# Minibinder design against ribosomal protein uL16c

The target was large ribosomal subunit protein uL16c, a component of the chloroplast ribosome.

Target sequence: MLSPKKTRFRRQHRGRMKGLSSRGNQICFGKYGLQALEPAWITSRQIEAGRRAMTRNARRGGKIWVRIFPDKPVTIRPAETRMGSGKGSPEFWVSVVKPGRILYEMDGVTKNVAKRAIGIAASKMPIRTQFIFSEIK

Its site combined a helical stretch from Lys115 to Ser123, a loop from Lys124 to Arg128 and a strand from Thr129 to Phe131, with Arg45 on another helix nearby. The starting design, an 87-residue minibinder, faced this basic surface with its helices 2 and 5.

Starting sequence: GFEALIEAFEGYPYALISLFMEILEEYEEKGQDPKLRRLLIKALNILKKSFPDERDDFQRVIDLVKQGASVSEIENALVDIVIKLQQ

The two are predicted to dock like this:
């Protein structure tokens, strides 16, 4: 009998290659969330702007989760065009986001407060987004 | 600066909303600088064209900016539109 790990890995790998993100597209920590509806490179500055907005509006007792991290460096000039320079330094950092990705989560507040706080965070994002709500929490 | 970015984002209205919020923050920091006020209005006029169903809503935000409304009032009016767009 062939190894199940080999067959399982191929199936999982192809699934991740074909579609919307299958990871990070579900609320995991809070009751409310902000979900991307378009692909984007979201900068560290944009991520922080959203986080600050949600923190200011969480009131007492609110808790916030940032589900994306700007782990991709972006350089403006190719390294081979710089005199005496090996590798170009990054100009800024981004998180690569696919449609469906949860950007933020929130709990410890009412739905109306969450909708407002998440709405302000949405205004900081460079793409269309959606407020989502988990009834299973 | 900002003016070139506003023009570059004409086809990307959600990116322009995000840029507007950045300009609005600097506008508050610089004591409602008239040059930044003009840029806010320029961005809103583009957004008004980009979202024809929300034209009157964006015009209200333009009027608030022209009237010298607080940054908080301008932000709240724009966020109301963003929440509406998510429905």
């Amino acid at each position: 009998m062939l190894s199940p790990k080999k067959t399982r890995f191929r199936r999982q790998h192809r699934g991740r290659m074909k579609g919307l993100s299958s990871r990070g597209n579900q609320i995991c920590f809070g009751k409310y969330g902000l979900q991307a509806l378009e692909p984007a490179w979201i900068t560290s500055r944009q991520i922080e702007a959203g986080r600050r907005a949600m923190t200011r509006n969480a009131r007492r007792g609110g808790k916030i989760w940032v589900r994306i991290f700007p782990d991709k460096p972006v350089t403006i000039r190719p390294a081979e065009t710089r005199m005496g320079s090996g590798k170009g330094s990054p100009e800024f950092w981004v998180s690569v986001v696919k449609p469906g990705r949860i950007l933020y989560e929130m709990d410890g507040v009412t739905k109306n407060v969450a909708k407002r706080a998440i709405g302000i965070a949405a205004s900081k994002m460079p793409i269309r987004t959606q407020f989502i709500f988990s009834e299973i929490k | 600066g900002f003016e070139a970015l506003i023009e570059a984002f004409e086809g990307y209205p959600y990116a322009l909303i995000s840029l507007f919020m950045e300009i609005l923050e600097e506008y508050e920091e610089k004591g409602q600088d008239p040059k930044l006020r003009r840029l806010l209005i320029k961005a809103l006029n583009i957004l008004k064209k980009s979202f024809p169903d929300e034209r009157d809503d964006f015009q209200r935000v333009i009027d608030l900016v022209k009237q010298g409304a607080s940054v908080s009032e301008i932000e709240n009016a724009l966020v109301d539109i963003v929440i509406k767009l998510q429905q």

Every structure described here, and every gain or loss in binding, was computed rather than measured. Each mutant carried replacements in the binder and was compared with the baseline, the best design up to that point.

## 1. Y14W + I17R

The Y14W + I17R mutant was predicted to bind much more weakly than the starting design. On the binder's helix 2, Tyr14 had rested against target Ile127 and Arg128, and Ile17 against Ser123. No reliable complex emerged for the mutant. A bulkier ring or a positive charge near a basic surface could each have been responsible.

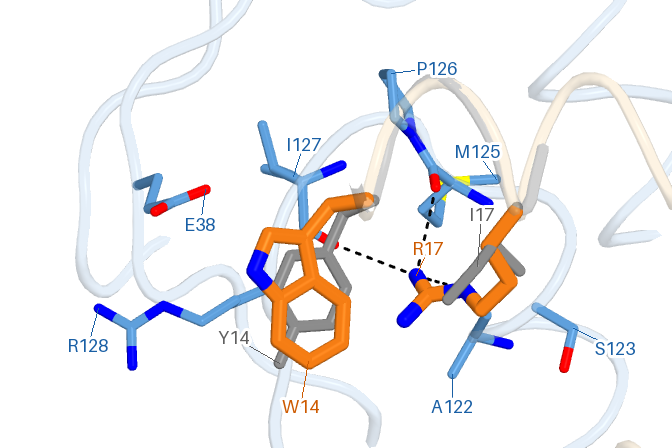
Y14W + I17R near target Ser123, Ile127 and Arg128, with old side chains in gray, new ones in orange and target residues in blue. Throughout, dashed lines are the polar contacts of just the one model drawn; only those that persist from model to model count as bonds in the text.

## 2. D80N + I83K

For D80N + I83K, the predicted effect was strongly negative. Binder Asp80, on helix 5, had formed a salt bridge with target Arg116, while Ile83 lay against Arg116 and Gly119. The mutant could not be placed with confidence. Removing an acid and adding a lysine beside an arginine plausibly turned attraction into repulsion.

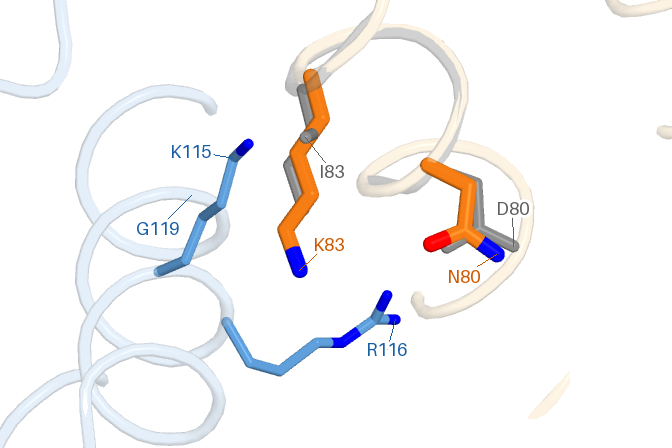
D80N + I83K, overlaid on the baseline pose, near target Lys115, Arg116 and Gly119.

## 3. Y14V

Y14V alone was predicted to bind far more weakly, and its position on the target became uncertain. This isolated the binder's Tyr14 as important. Valine was probably too short to cover target Ile127 and Arg128 as the aromatic ring had, and its branched side chain also suits helices less well.

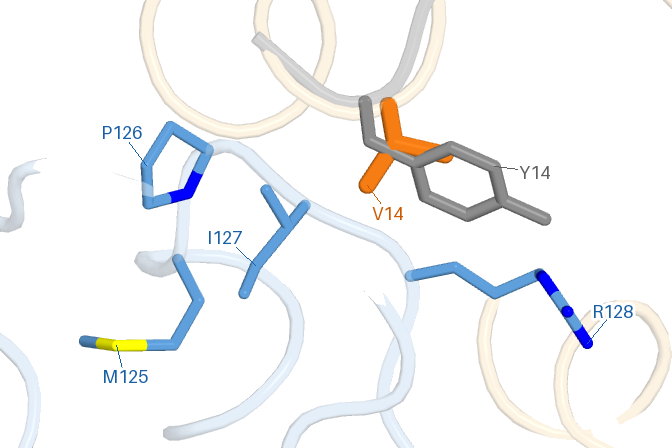
Y14V, overlaid on the baseline pose, beside target Ile127 and Arg128.

## 4. A15E + I17S + E22K + E75Q

Together, A15E + I17S + E22K + E75Q had a large negative predicted effect and left no dependable pose. In the baseline, binder Ala15 had shared a backbone hydrogen bond with target Pro126, and Ile17 had touched Ser123. Binder Glu22 and Glu75 had paired with Arg45 and Lys124, respectively. Reversing one charge and neutralizing the other was a likely cost, though no single replacement could be blamed.

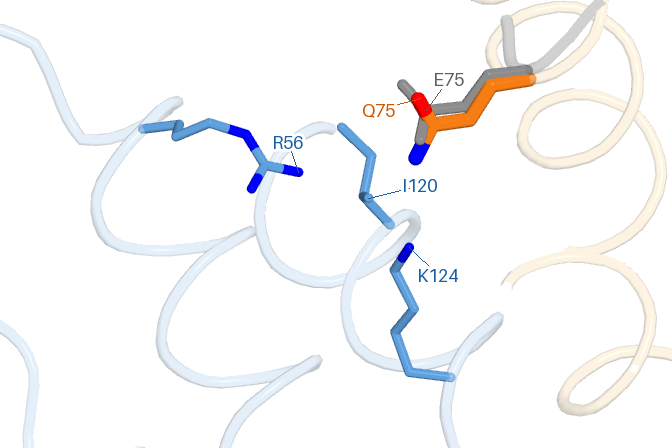
E75Q, overlaid on the baseline pose, near target Arg56, Ile120 and Lys124.

## 5. E10A

The E10A mutant was predicted to bind more weakly. Position 10 lay in a binder loop, and neither glutamate nor alanine held a lasting contact with the target. The contacts therefore did not explain the loss, although reduced long-range attraction to the basic site was one possibility.

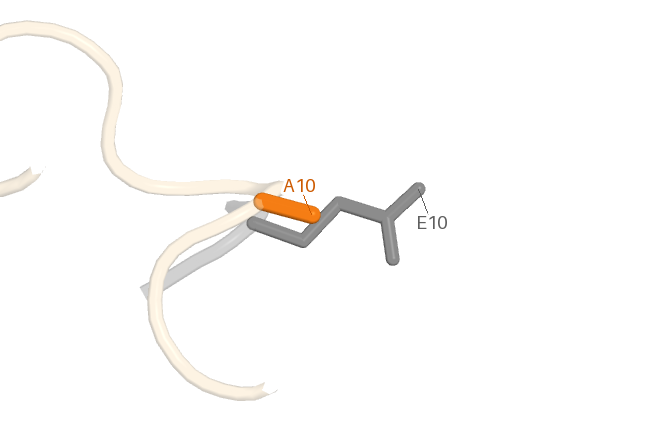
E10A, with no target residue close enough to be drawn.

## 6. Y14P + A15S

With Y14P + A15S, predicted binding was much weaker, and the model did not settle on a complex. Proline removed the ring that had covered target Ile127 and Arg128. It may also have altered the start of helix 2, where binder Ala15 had bonded to the backbone of Pro126. The serine's share was unknown.

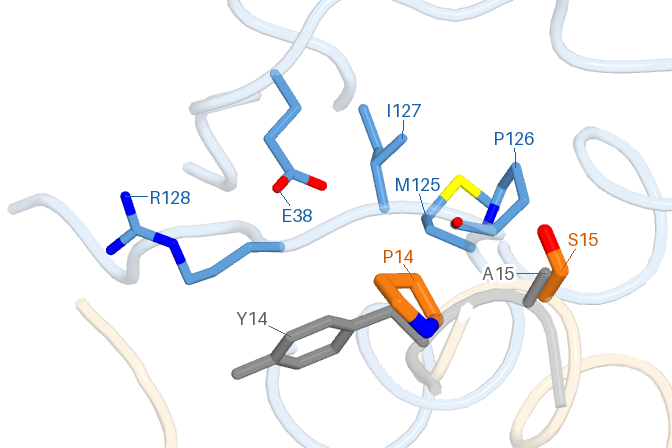
Y14P + A15S, overlaid on the baseline pose, beside target Pro126, Ile127 and Arg128.

## 7. E22I + V82T

The predicted effect of E22I + V82T was sharply negative, with no trustworthy pose. Isoleucine could not reproduce binder Glu22's salt bridge to target Arg45. Threonine kept the shape of Val82 but brought a hydroxyl to its contact with target Ala122 and Ser123. Either change might have mattered.

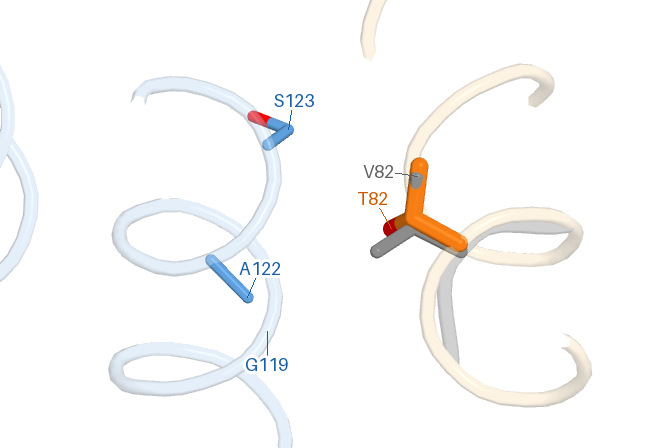
V82T, overlaid on the baseline pose, near target Gly119, Ala122 and Ser123.

## 8. Y14L + A15S + E22D + Q86H

Y14L + A15S + E22D + Q86H was predicted to bind far more weakly and gave no clear binding mode. Binder Gln86 had hydrogen-bonded to target Thr129 and leaned on Gln130. Besides changing that residue and Ala15, the mutant shortened the acid facing Arg45 and lost Tyr14, which might have been enough by itself.

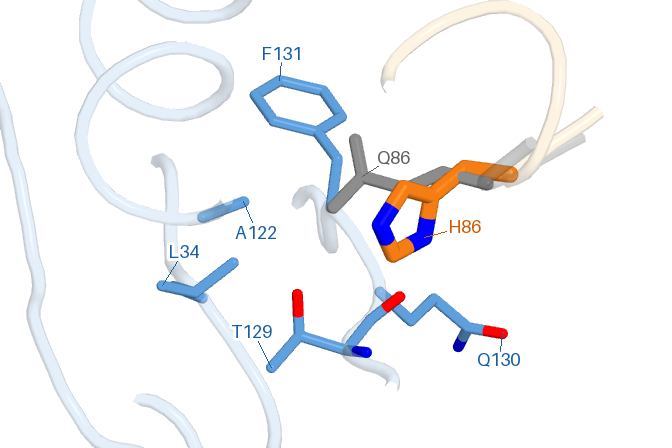
Q86H, overlaid on the baseline pose, near target Thr129, Gln130 and Phe131.

## 9. I17W + D80N

Combining I17W + D80N produced a strongly negative predicted effect. The bound arrangement was again uncertain. Tryptophan may have been too large for binder Ile17's place against target Ser123, and asparagine lacked the charge Asp80 had offered Arg116. D80N had also appeared in mutant 2, but was never tested alone.

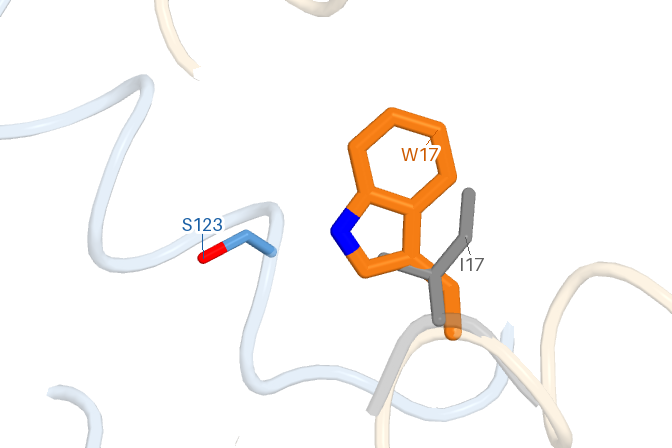
I17W, overlaid on the baseline pose, beside target Ser123.

## 10. E10S + A15E + S18A + Q86M

For E10S + A15E + S18A + Q86M, much weaker binding was predicted, without a credible complex. Alanine lacked the hydroxyl with which binder Ser18 could bond to the backbone of target Lys124. The mutant also gave up Glu10, enlarged Ala15 beside Pro126 and removed the amide facing Thr129. These effects could not be separated.

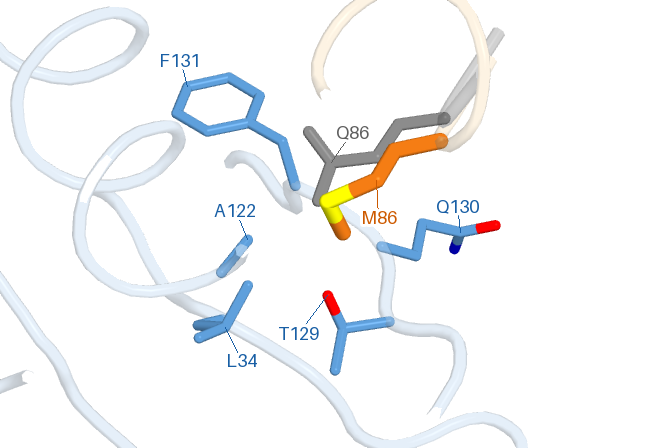
Q86M, overlaid on the baseline pose, near target Thr129, Gln130 and Phe131.

## 11. I17V + V79A

The I17V + V79A mutant was predicted to bind much more weakly, and its placement was unreliable. Both replacements trimmed nonpolar binder side chains: Ile17 had met target Ser123, and Val79 had sat against Arg116, Gly119 and Ile120. Smaller residues presumably left gaps along this target helix.

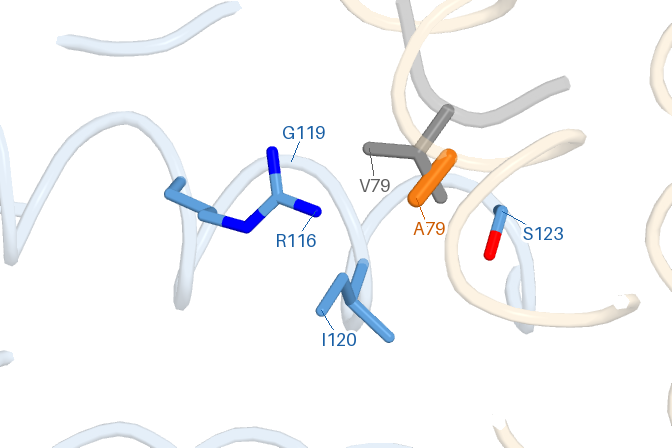
V79A near target Arg116, Gly119, Ile120 and Ser123.

## 12. I17L + M21I + V79A + V82Q

I17L + M21I + V79A + V82Q had a strongly negative predicted effect, with no convincing pose. Binder Ile17, Met21 and Val82 had all gathered around target Ser123, with Met21 also reaching Lys124 and Val79 lying on Ile120. Reshaping this patch while adding a polar glutamine probably spoiled its fit.

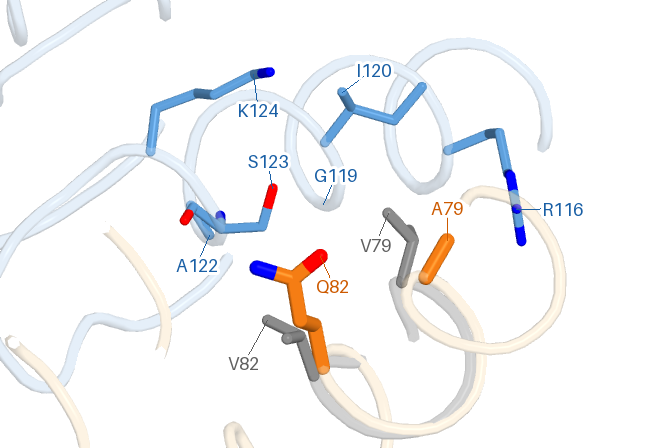
V79A + V82Q, overlaid on the baseline pose, near target Ile120, Ala122 and Ser123.

## 13. F9L + Q86M

The F9L + Q86M mutant was predicted to bind more tightly and became the baseline. Binder Met86 gave up glutamine's hydrogen bond to target Thr129 but settled against Gly119, Ala122, Gln130 and Phe131, while Ile83 lost touch with Gly119. Position 9, in helix 1, had no stable target contact before or after.

A flexible, nonpolar side chain seemed to suit the spot between the target's helix and strand, although a contribution from F9L could not be excluded. Q86M had also been in mutant 10, where the accompanying replacements may have masked any benefit.

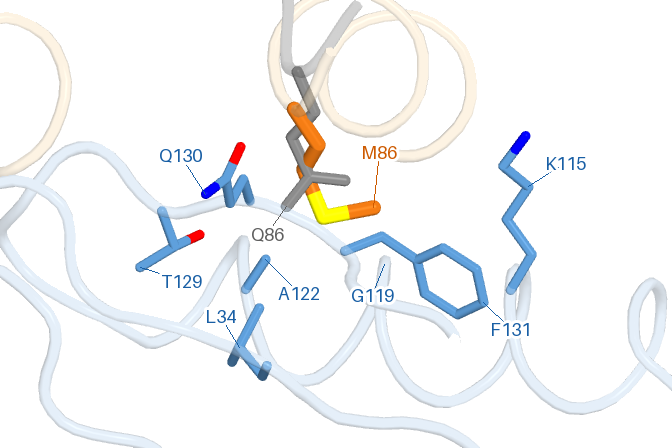
Q86M near target Gly119, Ala122, Gln130 and Phe131.

## 14. M21L

Relative to this new baseline, M21L was predicted to bind far more weakly. Binder Met21 had touched target Ser123 and Lys124, whereas leucine reached only Ser123. The longer, unbranched methionine may have fitted better, but the contact change was small for so large a loss.

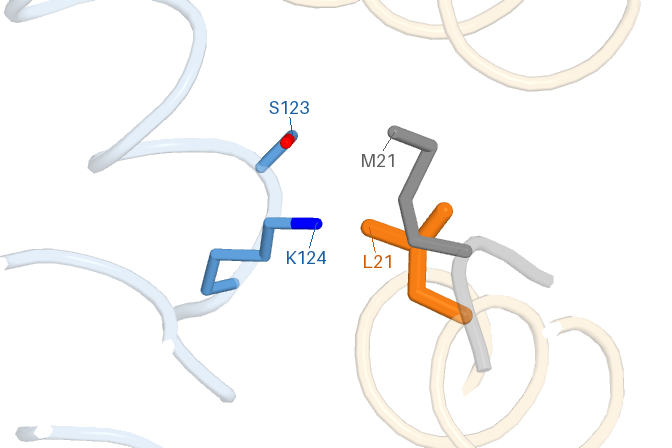
M21L beside target Ser123 and Lys124.

## 15. N76D

The predicted effect of N76D was positive, and the replacement was carried forward. On binder helix 5, Asn76's hydrogen bond to target Arg116 became a salt bridge from Asp76. Because aspartate is nearly the same size as asparagine, the gain most likely came from the added negative charge, which joined binder Asp80 at the same arginine.

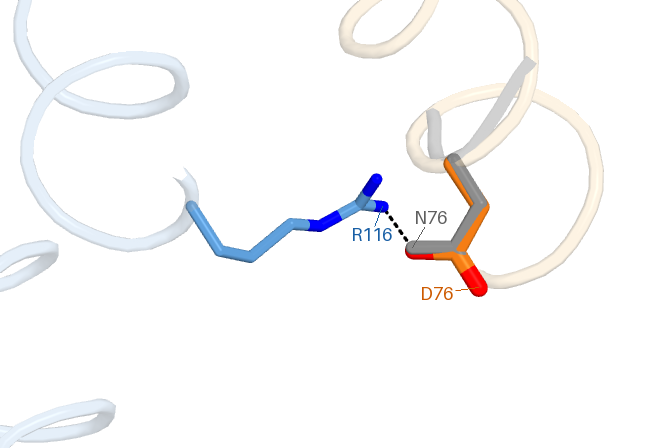
N76D beside target Arg116.

## 16. F2Y + A4E + D53N + L78M

With F2Y + A4E + D53N + L78M, the binder was predicted to bind more tightly, and all four replacements entered the baseline. Positions 2 and 4 lay in helix 1, 53 in a loop and 78 in helix 5, and none contacted the target consistently before or after. Any benefit was presumably indirect, as the contacts did not explain it. Binder Met21 even lost its contact with target Lys124, suggesting that this contact alone had not accounted for the M21L result.

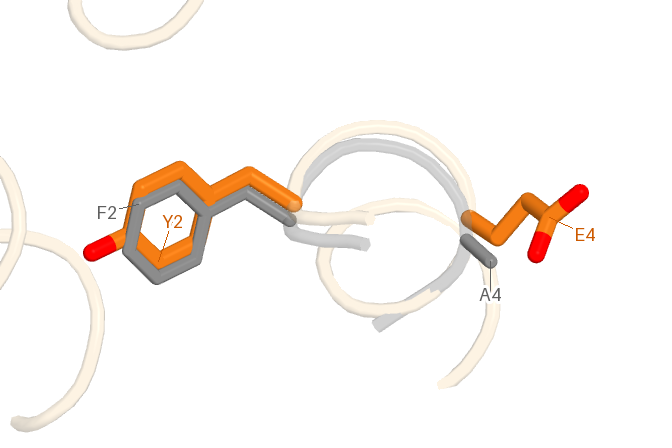
F2Y + A4E, with no target residue close enough to be drawn.

## 17. Y14E + M21K

Y14E + M21K gave a large negative predicted effect, and the complex could not be modelled reliably. Both replacements put charges where binder side chains had packed: Tyr14 against target Ile127 and Arg128, and Met21 against Ser123. Glutamate might have paired with Arg128, but nothing suggested that this could make up for the ring.

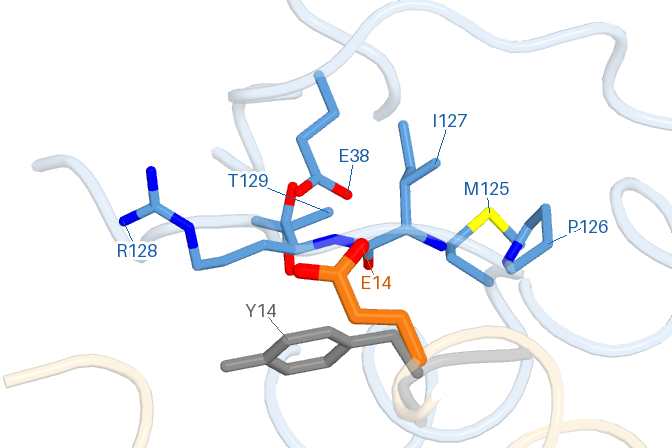
Y14E, overlaid on the baseline pose, near target Ile127 and Arg128.

## 18. M86A

The M86A mutant was predicted to bind much more weakly. Binder Ala86 touched target Phe131 and formed a backbone hydrogen bond with it, but lost methionine's contacts with Gly119, Ala122 and Gln130. Elsewhere, binder Val79 gained contact with Gly119 and Ile83 lost Lys115. This supported the idea that position 86 needed enough bulk to span helix and strand.

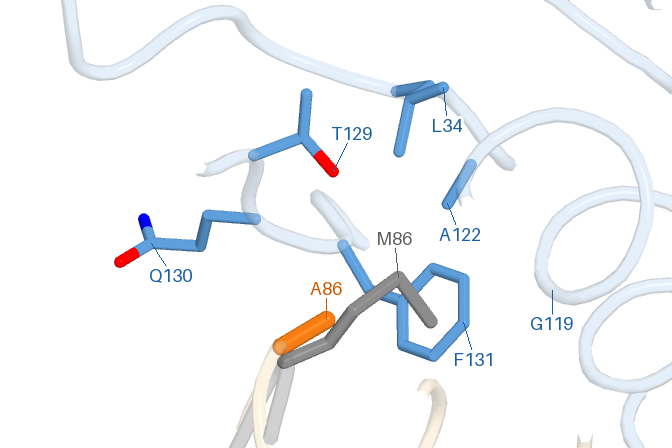
M86A near target Gly119, Ala122, Gln130 and Phe131.

## What the predictions favored

The best design was mutant 16, carrying F2Y + A4E + F9L + D53N + N76D + L78M + Q86M. It had a confidently modelled interface and was predicted to bind much more tightly than the starting design.

Final sequence: GYEELIEALEGYPYALISLFMEILEEYEEKGQDPKLRRLLIKALNILKKSFPNERDDFQRVIDLVKQGASVSEIEDAMVDIVIKLMQ

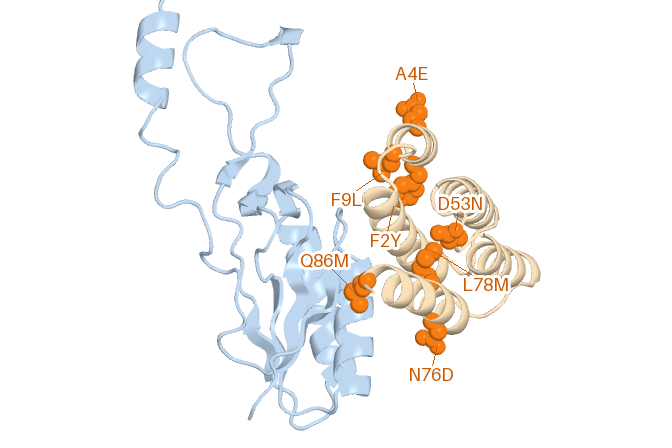
The final complex, with the target in pale blue, the binder in pale orange and side chains that differ from the start as orange spheres.

The predictions favored acids facing the target's arginines: binder Asp76 and Asp80 at Arg116, and Glu22 at Arg45. Only Asp76 was tested in isolation. They also favored nonpolar packing along the target helix from binder Ile17, Met21, Val79, Val82 and Ile83, with Met86 extending to Gln130 and Phe131. At the target loop, the preferred arrangement was binder Tyr14 over Ile127 and Arg128, with Ala15 and Ser18 bonding to the backbone of Pro126 and Lys124.

Single replacements argued against valine at binder position 14, leucine at 21, alanine at 86 and, despite its lack of direct contact, alanine at 10. Combined replacements suggested, less firmly, avoiding new positive charges, the removal of interface acids, and smaller or more polar side chains in the patch around target Ser123.